A phenylalanine near the C-terminus of the target, a DUF6883 domain-containing protein from Pseudomonadota, offered an aromatic surface to the nanobody followed here. All structures and all changes in binding were computed, and none was confirmed by measurement.

Target sequence: MMPLQAVGMGHRPSAIYLPECDRLHIERAKIVDYLLSDGNGRGKAGFFRRLGFHSDRWEELADALRHQASSNPVCSQFDSPYGTRYVVEGSLLSPDGRWPPARIATVWLLESATSQRPRLITAFPA

Starting nanobody: EVQLVESGGGLVQPGGSLTLSCAASGFAFRYYYMAWYRQAPGKKRELVAGISPEDDTTYMDSVKGRFTISRDNAKNSVYLQMNSLRAEDTAVYYCARHYSGGGGIVVGVASWGQGTLVTVSS

This is the structural model for those sequences.
């Protein structure tokens, strides 16, 4: 396990968005088996369910996460030989209609080999 | 707004002990990797210890066995217990919040505290 690596610690004077942010990839299992799963979500499932998200309609959370990530600039990134991880902070529009919307961080990986679409790694309350 | 407020620094003799505290507010503390960094005069800021949301810890080699990082999610606080202090531990100590990158990967520092000075001197 790589416990700590400090990357992207400085000010970002220009807004930088995820590459290919109109084609963000989210695996169904990431939503159903991780983010909305009580066993492995570390409290995240309760958070997303209180916002009105349900595993039976997993695409609603996936779409909300894509919208959050495409509507906000990258706030931090970690470059490695295997790819770049991007963090995006911003509002998550949710079925409960709350205002102001809850704020979350989403984490995306663009693998260095042949990947052309960032893939969702995790999401959590900001 | 995110705030990290360090306390507990001071002057101590070699071999002594101090406990640093970091009170956090303005974010969902339990989901973040937290760390202590230090910066001695003329040196680059360096990671001292880190603690994951799951309480997994890591330490720089020179402090292993002497320093202990811990967290209290109910109090939104991180602590650094420093024992067997040496002159080379003299530095400003900073609390930091990191984003998690999944899979144990830590992404850059999201927020810094203002720092608390630790001086180890005879």
């Amino acid at each position: 396990m790589m416990p700590l690596q400090a990357v992207g610690m400085g000010h970002r004077p220009s807004a930088i968005y995820l590459p290919e942010c109109d084609r963000l990839h989210i695996e169904r299992a990431k939503i159903v088996d991780y983010l909305l799963s009580d066993g492995n979500g570390r409290g995240k499932a309760g958070f997303f369910r209180r916002l009105g998200f349900h595993s039976d309609r997993w695409e609603e959370l996936a779409d909300a996460l894509r919208h959050q990530a495409s509507s906000n600039p990258v706030c931090s990134q970690f470059d490695s030989p295997y790819g770049t991880r991007y963090v995006v902070e911003g509002s998550l529009l949710s079925p409960d209609g709350r205002w102001p919307p809850a704020r979350i961080a989403t984490v995306w990986l663009l693998e260095s080999a042949t990947s052309q679409r960032p893939r969702l790694i995790t999401a959590f309350p900001a | 707004e995110v705030q990290l407020v360090e306390s507990g620094g001071g002057l101590v003799q070699p071999g002594g002990s101090l406990t640093l505290s970091c009170a956090a507010s303005g974010f969902a503390f339990r989901y973040y990797y937290m760390a202590w960094y230090r910066q001695a005069p003329g040196k680059k800021r360096e990671l001292v210890a880190g603690i994951s949301p799951e309480d997994d810890t890591t330490y720089m080699d020179s402090v292993k066995g002497r320093f202990t990082i811990s967290r209290d999610n109910a109090k939104n606080s991180v602590y650094l217990q420093m024992n067997s202090l040496r002159a080379e531990d003299t530095a400003v100590y900073y609390c930091a919040r990191h984003y998690s990158g999944g899979g144990g990967i830590v992404v850059g520092v999201a927020s810094w505290g203002q720092g608390t000075l630790v001086t180890v001197s005879s």

Numbering runs sequentially along each chain, without an antibody scheme. That phenylalanine, target F124, lay against the binder's CDR1 residues Y31 and Y32. CDR3 covered the strands bearing target C75 to F78 and R85 to E89, while E54 in CDR2 formed a salt bridge with target R42. Each trial modified the parent sequence, meaning the best design up to that point.

## Trial 1: Y31F/H98F

Carrying Y31F/H98F, the binder formed a predicted interaction that roughly matched that of the parent sequence, which was retained. In CDR1, F31 kept target P125 but traded F124 for G43. In CDR3, residue 98 moved from target A6 to L4. These exchanges may have balanced out.

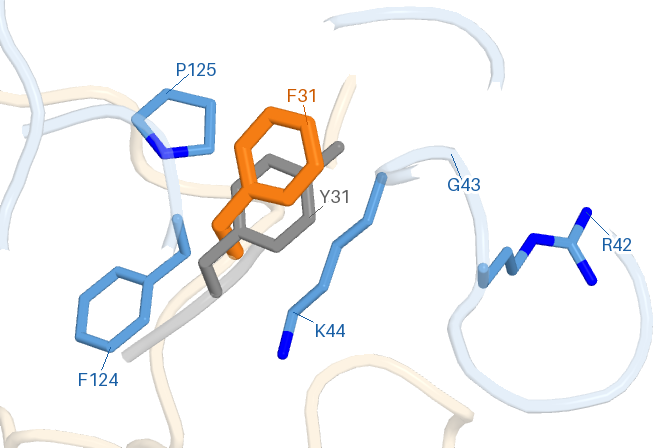
Y31F beside target G43, F124 and P125, with the old side chain gray, the new one orange and target residues blue. The close-ups each come from a single predicted structure, whose polar contacts are dashed; a bond that most other predictions lack is treated as absent in the text.

## Trial 2: Y31F/Y32W

Once Y31F/Y32W was made, the modelled interaction was greatly strengthened, and both substitutions were carried forward. F31 rested against target G43, K44 and P125. W32 kept the tyrosine's contacts with target F124 and A126 and added a hydrogen bond to the P125 backbone. An indole combines a broad face with an NH donor, which plausibly suited this spot, although the trial did not separate the substitutions.

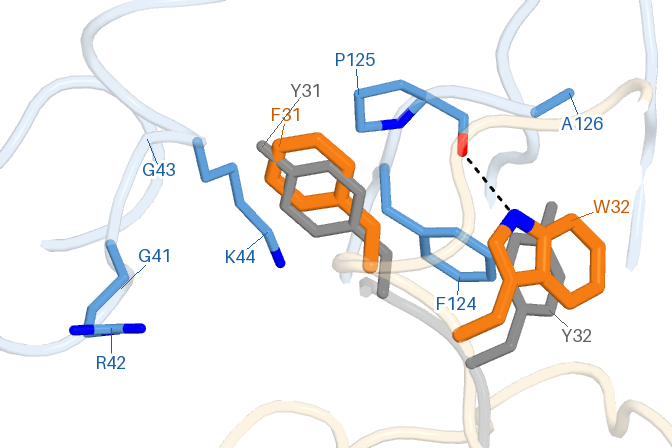
Y31F/Y32W with target G43, K44 and F124 to A126.

## Trial 3: F31T/T57W

Of the parent sequence and the F31T/T57W variant, the better predicted binder was the parent, by far. The variant could not be placed reliably on the target. Threonine probably could not replace the packing of the F31 ring, but a bulky tryptophan at CDR2 position 57, previously without stable contact, may also have interfered.

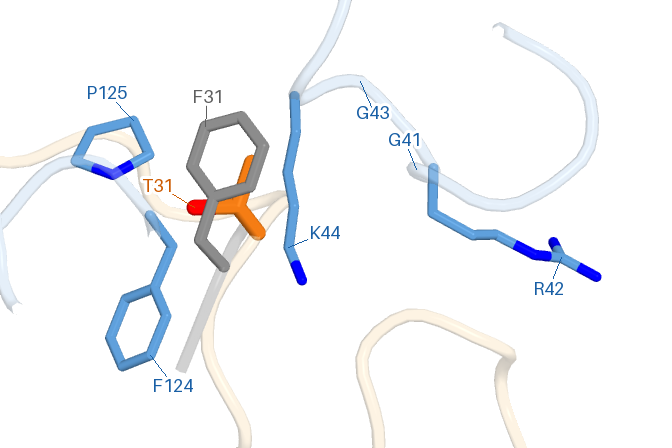
F31T with target G43, K44, F124 and P125.

## Trial 4: R30E/V106P

R30E/V106P left the nanobody a stronger predicted binder, and both substitutions were kept. In CDR1, R30 had grazed target R42 and G43, whereas E30 made no lasting contact. In CDR3, V106 had leaned on target L4, whereas P106 brushed F78. The binder shifted, and F31 gained target F124. Reduced charge repulsion or a stiffer loop might have helped, but the contacts did not settle the cause.

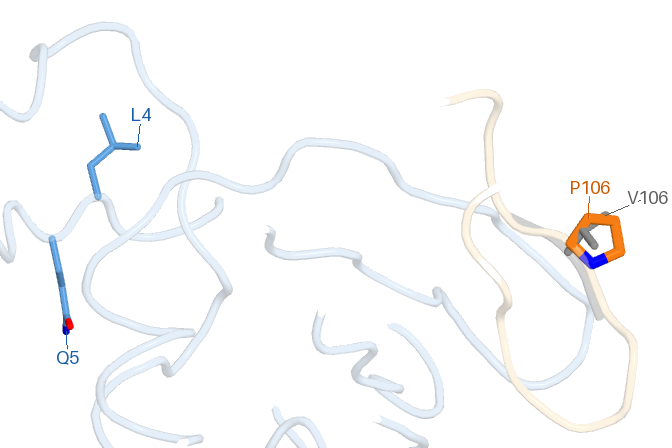
V106P with target L4 and Q5.

## Trial 5: W32F/E54W

In this binder, W32F/E54W sharply reduced predicted binding. F32 still met target F124 and A126 but had no donor for the P125 backbone. W54 lay against target R42 as glutamate had, without the complementary charge, and binder V107 lost target S76 and Q77. Either substitution could have been responsible.

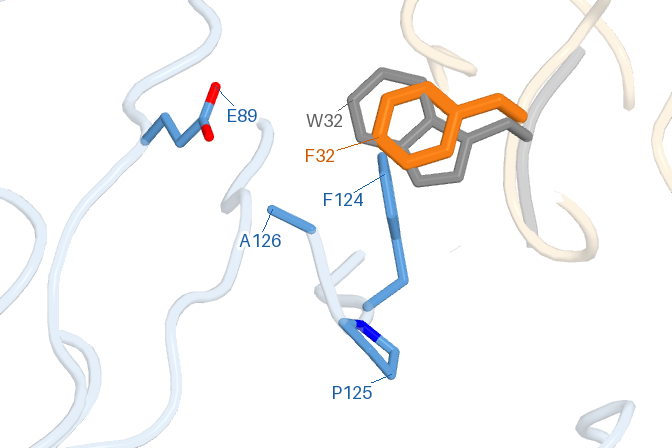
W32F with target E89 and F124 to A126.

## Trial 6: W32R

With W32R, the binder's computed interaction was far weaker than that of the parent sequence. Arginine gave up the indole's packing and hydrogen bond for a salt bridge with target E89. Meanwhile, binder Y99 lost its hydrogen bond to E89, and F31 lost target G43. The new charge pair apparently displaced more valuable contacts.

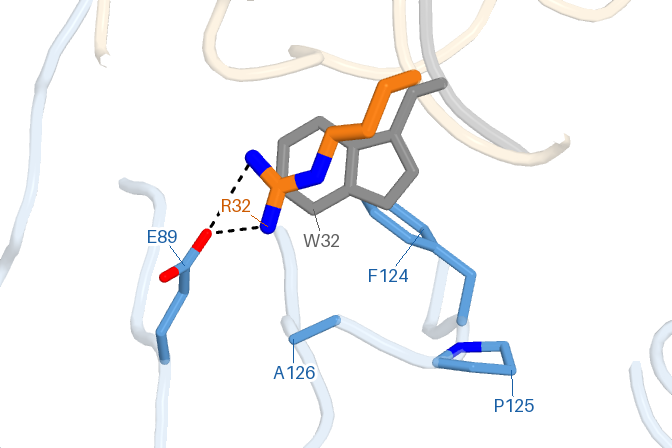
W32R with target E89 and F124 to A126.

## Trial 7: P53D

Once P53D was made in CDR2, the predicted interaction was strengthened, and D53 joined the parent sequence. Proline had only skimmed target R42, and aspartate lightly touched both R42 and K44. No salt bridge appeared, so longer-range attraction to these basic residues was a plausible but unproven explanation.

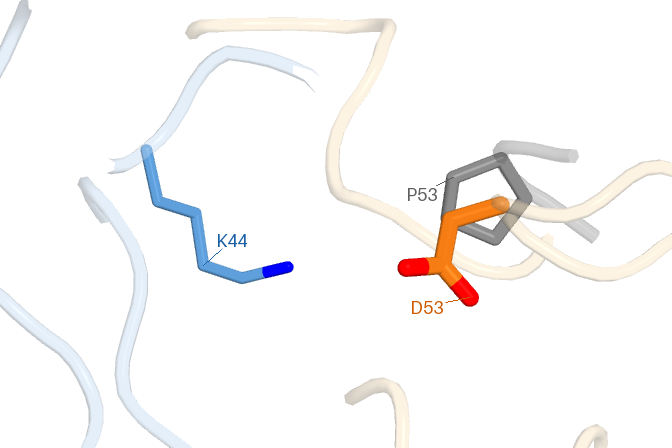
P53D with target K44.

## Trial 8: F31M/S100F

Between the parent sequence and the F31M/S100F variant, the prediction strongly favored the parent. M31 retained target G43 and P125 but lost K44 and F124. In CDR3, serine had sat against target F124, whereas F100 only grazed target V107, T122 and F124. Neighboring G101 lost its backbone hydrogen bond to target R85, suggesting a disturbed loop as well as poorer CDR1 packing.

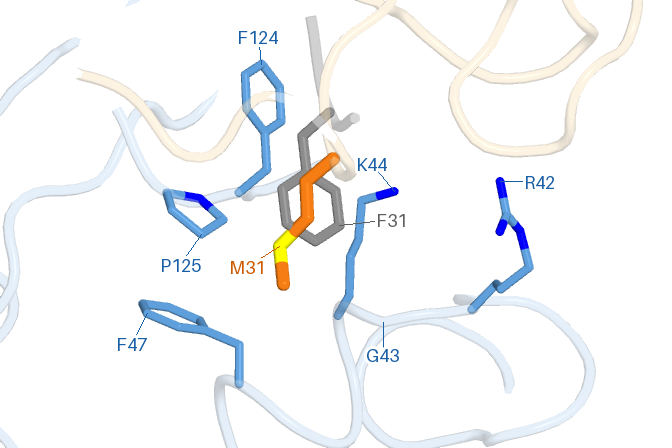
F31M with target G43, K44, F124 and P125.

## Trial 9: Y99I

Y99I made the nanobody a much weaker predicted binder. This CDR3 tyrosine had contacted target C75, S76, V87 and A105 while hydrogen bonding to E89. Isoleucine reached only target F78 and V87, and some CDR1 and CDR2 packing also lapsed. Hydrophobicity alone seemed unable to replace the ring's reach and polar tip.

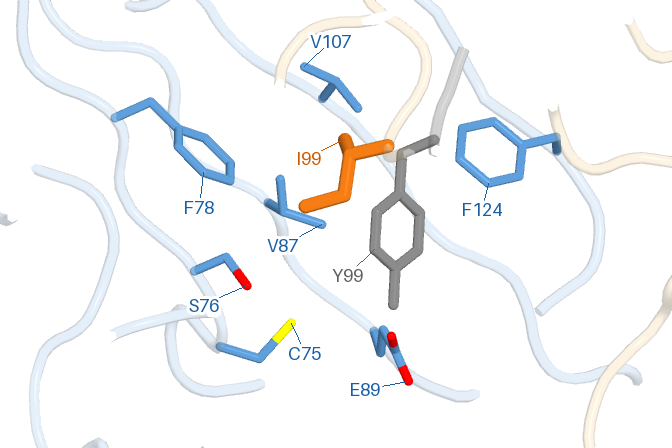
Y99I with target C75, S76, F78, V87 and E89.

## Trial 10: W32F/P106M

W32F/P106M reduced modelled binding. F32 again preserved packing but lacked the hydrogen bond to target P125, while M106, like proline, scarcely reached target F78. The recurring loss pointed toward the indole NH, although removing proline could also have loosened CDR3.

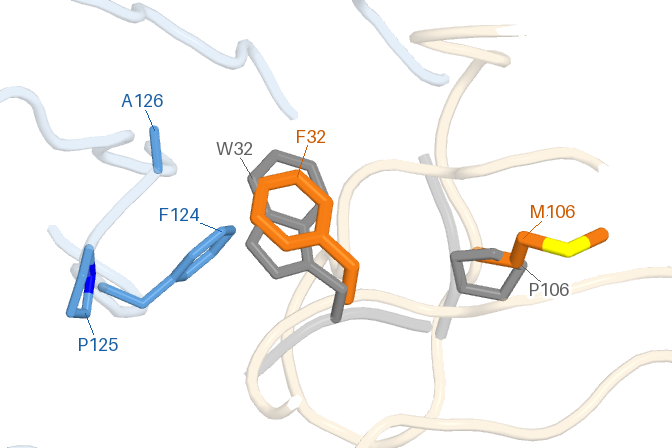
W32F/P106M with target F124, P125 and A126.

## Trial 11: G101Y/G108Q

Carrying G101Y/G108Q, the binder was predicted to interact far more weakly than the parent sequence. These CDR3 glycines had made backbone hydrogen bonds to target R85 and S76, respectively. Y101 instead rested against R85, and although Q108 still bonded to S76, binder V107 lost target S76 and Q77. Added side chains may have kept the loop from lying close to the strands.

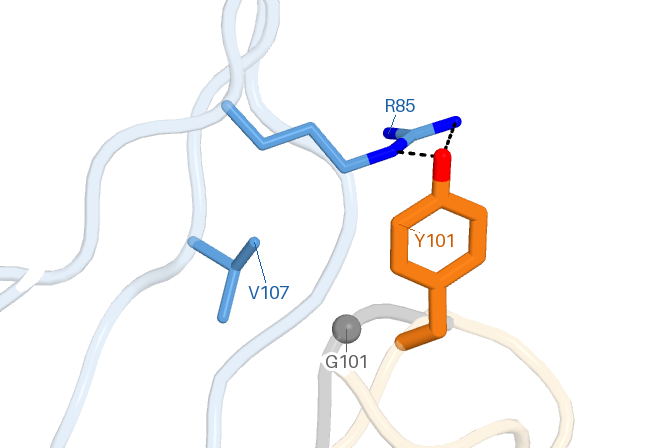
G101Y with target R85 and V107.

## Trial 12: D53Q/G101W

After D53Q/G101W, the computed interaction was severely undermined. Q53 kept faint contact with target R42 and K44 but carried no charge. W101 lay against target R85 and I121 without glycine's backbone hydrogen bond, and binder F31 and S100 both lost target F124. Lost attraction and added bulk could each have contributed.

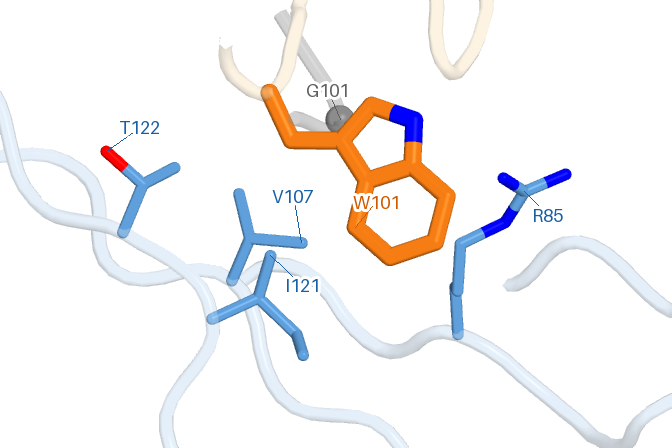
G101W with target R85, V107, I121 and T122.

## Trial 13: S100R/G101R

Of the parent sequence and the S100R/G101R variant, the parent was expected to bind much better. No dependable arrangement emerged for the variant, so its contacts could not be read. Long cationic side chains may have fitted poorly where small residues had met target F124 and the positively charged R85.

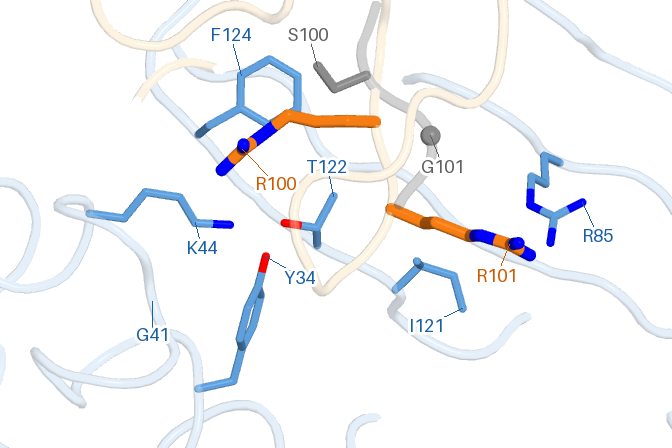
S100R/G101R with target K44, R85, T122 and F124.

## Trial 14: W32M

W32M left the nanobody a far weaker binder in the prediction. Methionine still touched target F124 and A126, but the hydrogen bond to P125 vanished. As with W32R, binder F31 lost target G43 and Y99 lost its bond to target E89. The rigid indole therefore seemed to support nearby contacts as well as its own.

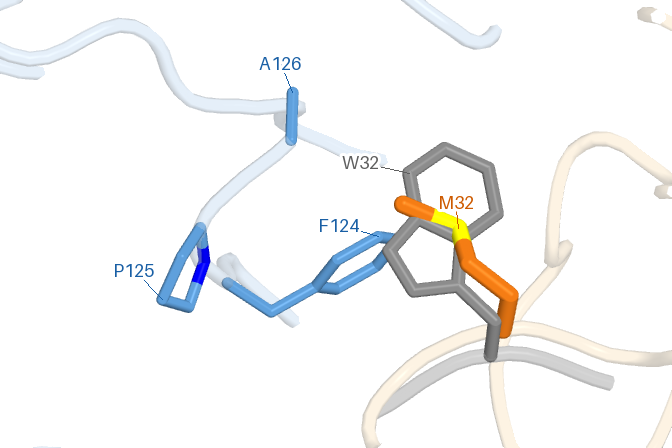
W32M with target F124, P125 and A126.

## Trial 15: Y99K/G101R

In this binder, Y99K/G101R greatly reduced predicted binding and left its placement uncertain. The pair removed the tyrosine that had bonded to target E89 and the glycine that had bonded to target R85. Lost ring packing, crowding and repulsion from R85 were all possible causes.

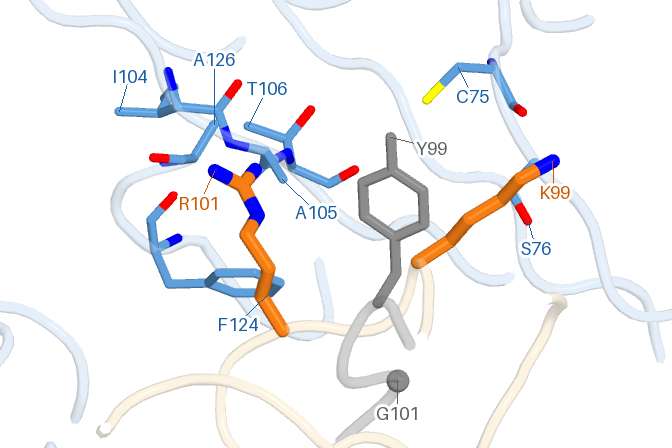
Y99K/G101R laid onto the parent's pose, with target C75, S76, A105 and F124.

## Trial 16: F31D/V107Y

With F31D/V107Y, the modelled interaction was far weaker than that of the parent sequence, and no trustworthy complex emerged. Aspartate put a charge where the F31 ring had met target F124 and P125. Tyrosine may have been too large for the valine's place against target S76, Q77, F78 and V87. Their effects could not be separated.

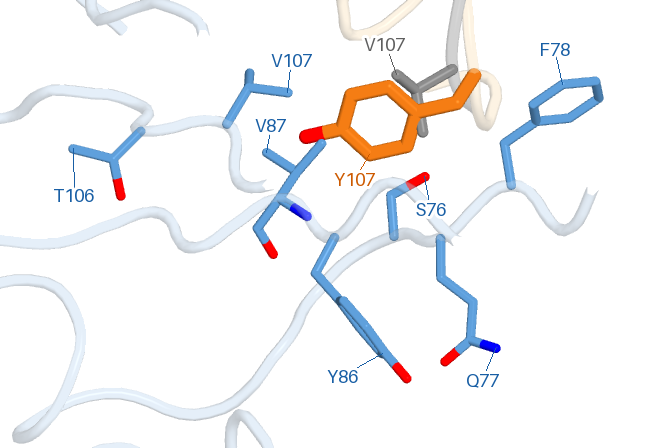
V107Y laid onto the parent's pose, with target S76, Q77, F78 and V87.

## The best-ranked design

The trial 7 variant, carrying R30E/Y31F/Y32W/P53D/V106P, ranked highest and was predicted to bind far better than the starting nanobody.

Final sequence: EVQLVESGGGLVQPGGSLTLSCAASGFAFEFWYMAWYRQAPGKKRELVAGISDEDDTTYMDSVKGRFTISRDNAKNSVYLQMNSLRAEDTAVYYCARHYSGGGGIPVGVASWGQGTLVTVSS

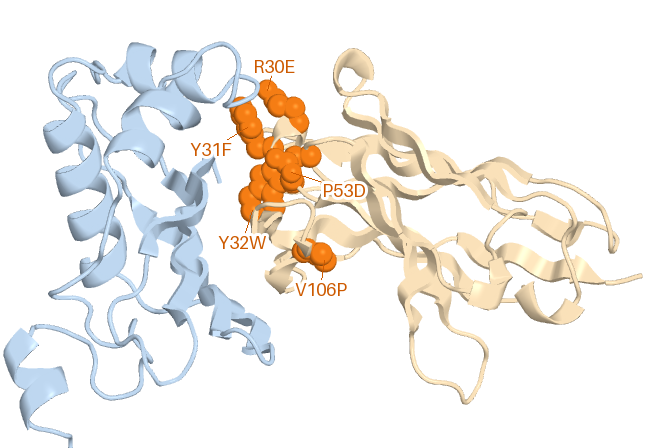
The final complex, with the target pale blue, the binder pale orange and side chains that differ from the start as orange spheres.

The predictions favored aromatic CDR1 residues against the target's C-terminal end: phenylalanine at binder position 31, and tryptophan at 32 to cover target F124 while bonding to the P125 backbone. In CDR3, they favored tyrosine at 99, combining strand packing with a hydrogen bond to target E89. Single substitutions supported W32 and Y99 most directly, along with aspartate at 53 near target R42 and K44.

Paired substitutions gave less direct support for keeping binder S100, G101, V107 and G108 compact, and for E30 together with P106. The predictions argued against non-aromatic residues at 31, 32 or 99, against a ring with no hydrogen-bond donor at 32, and against bulky or positive side chains at 100 and 101, where the binder's backbone approached the target.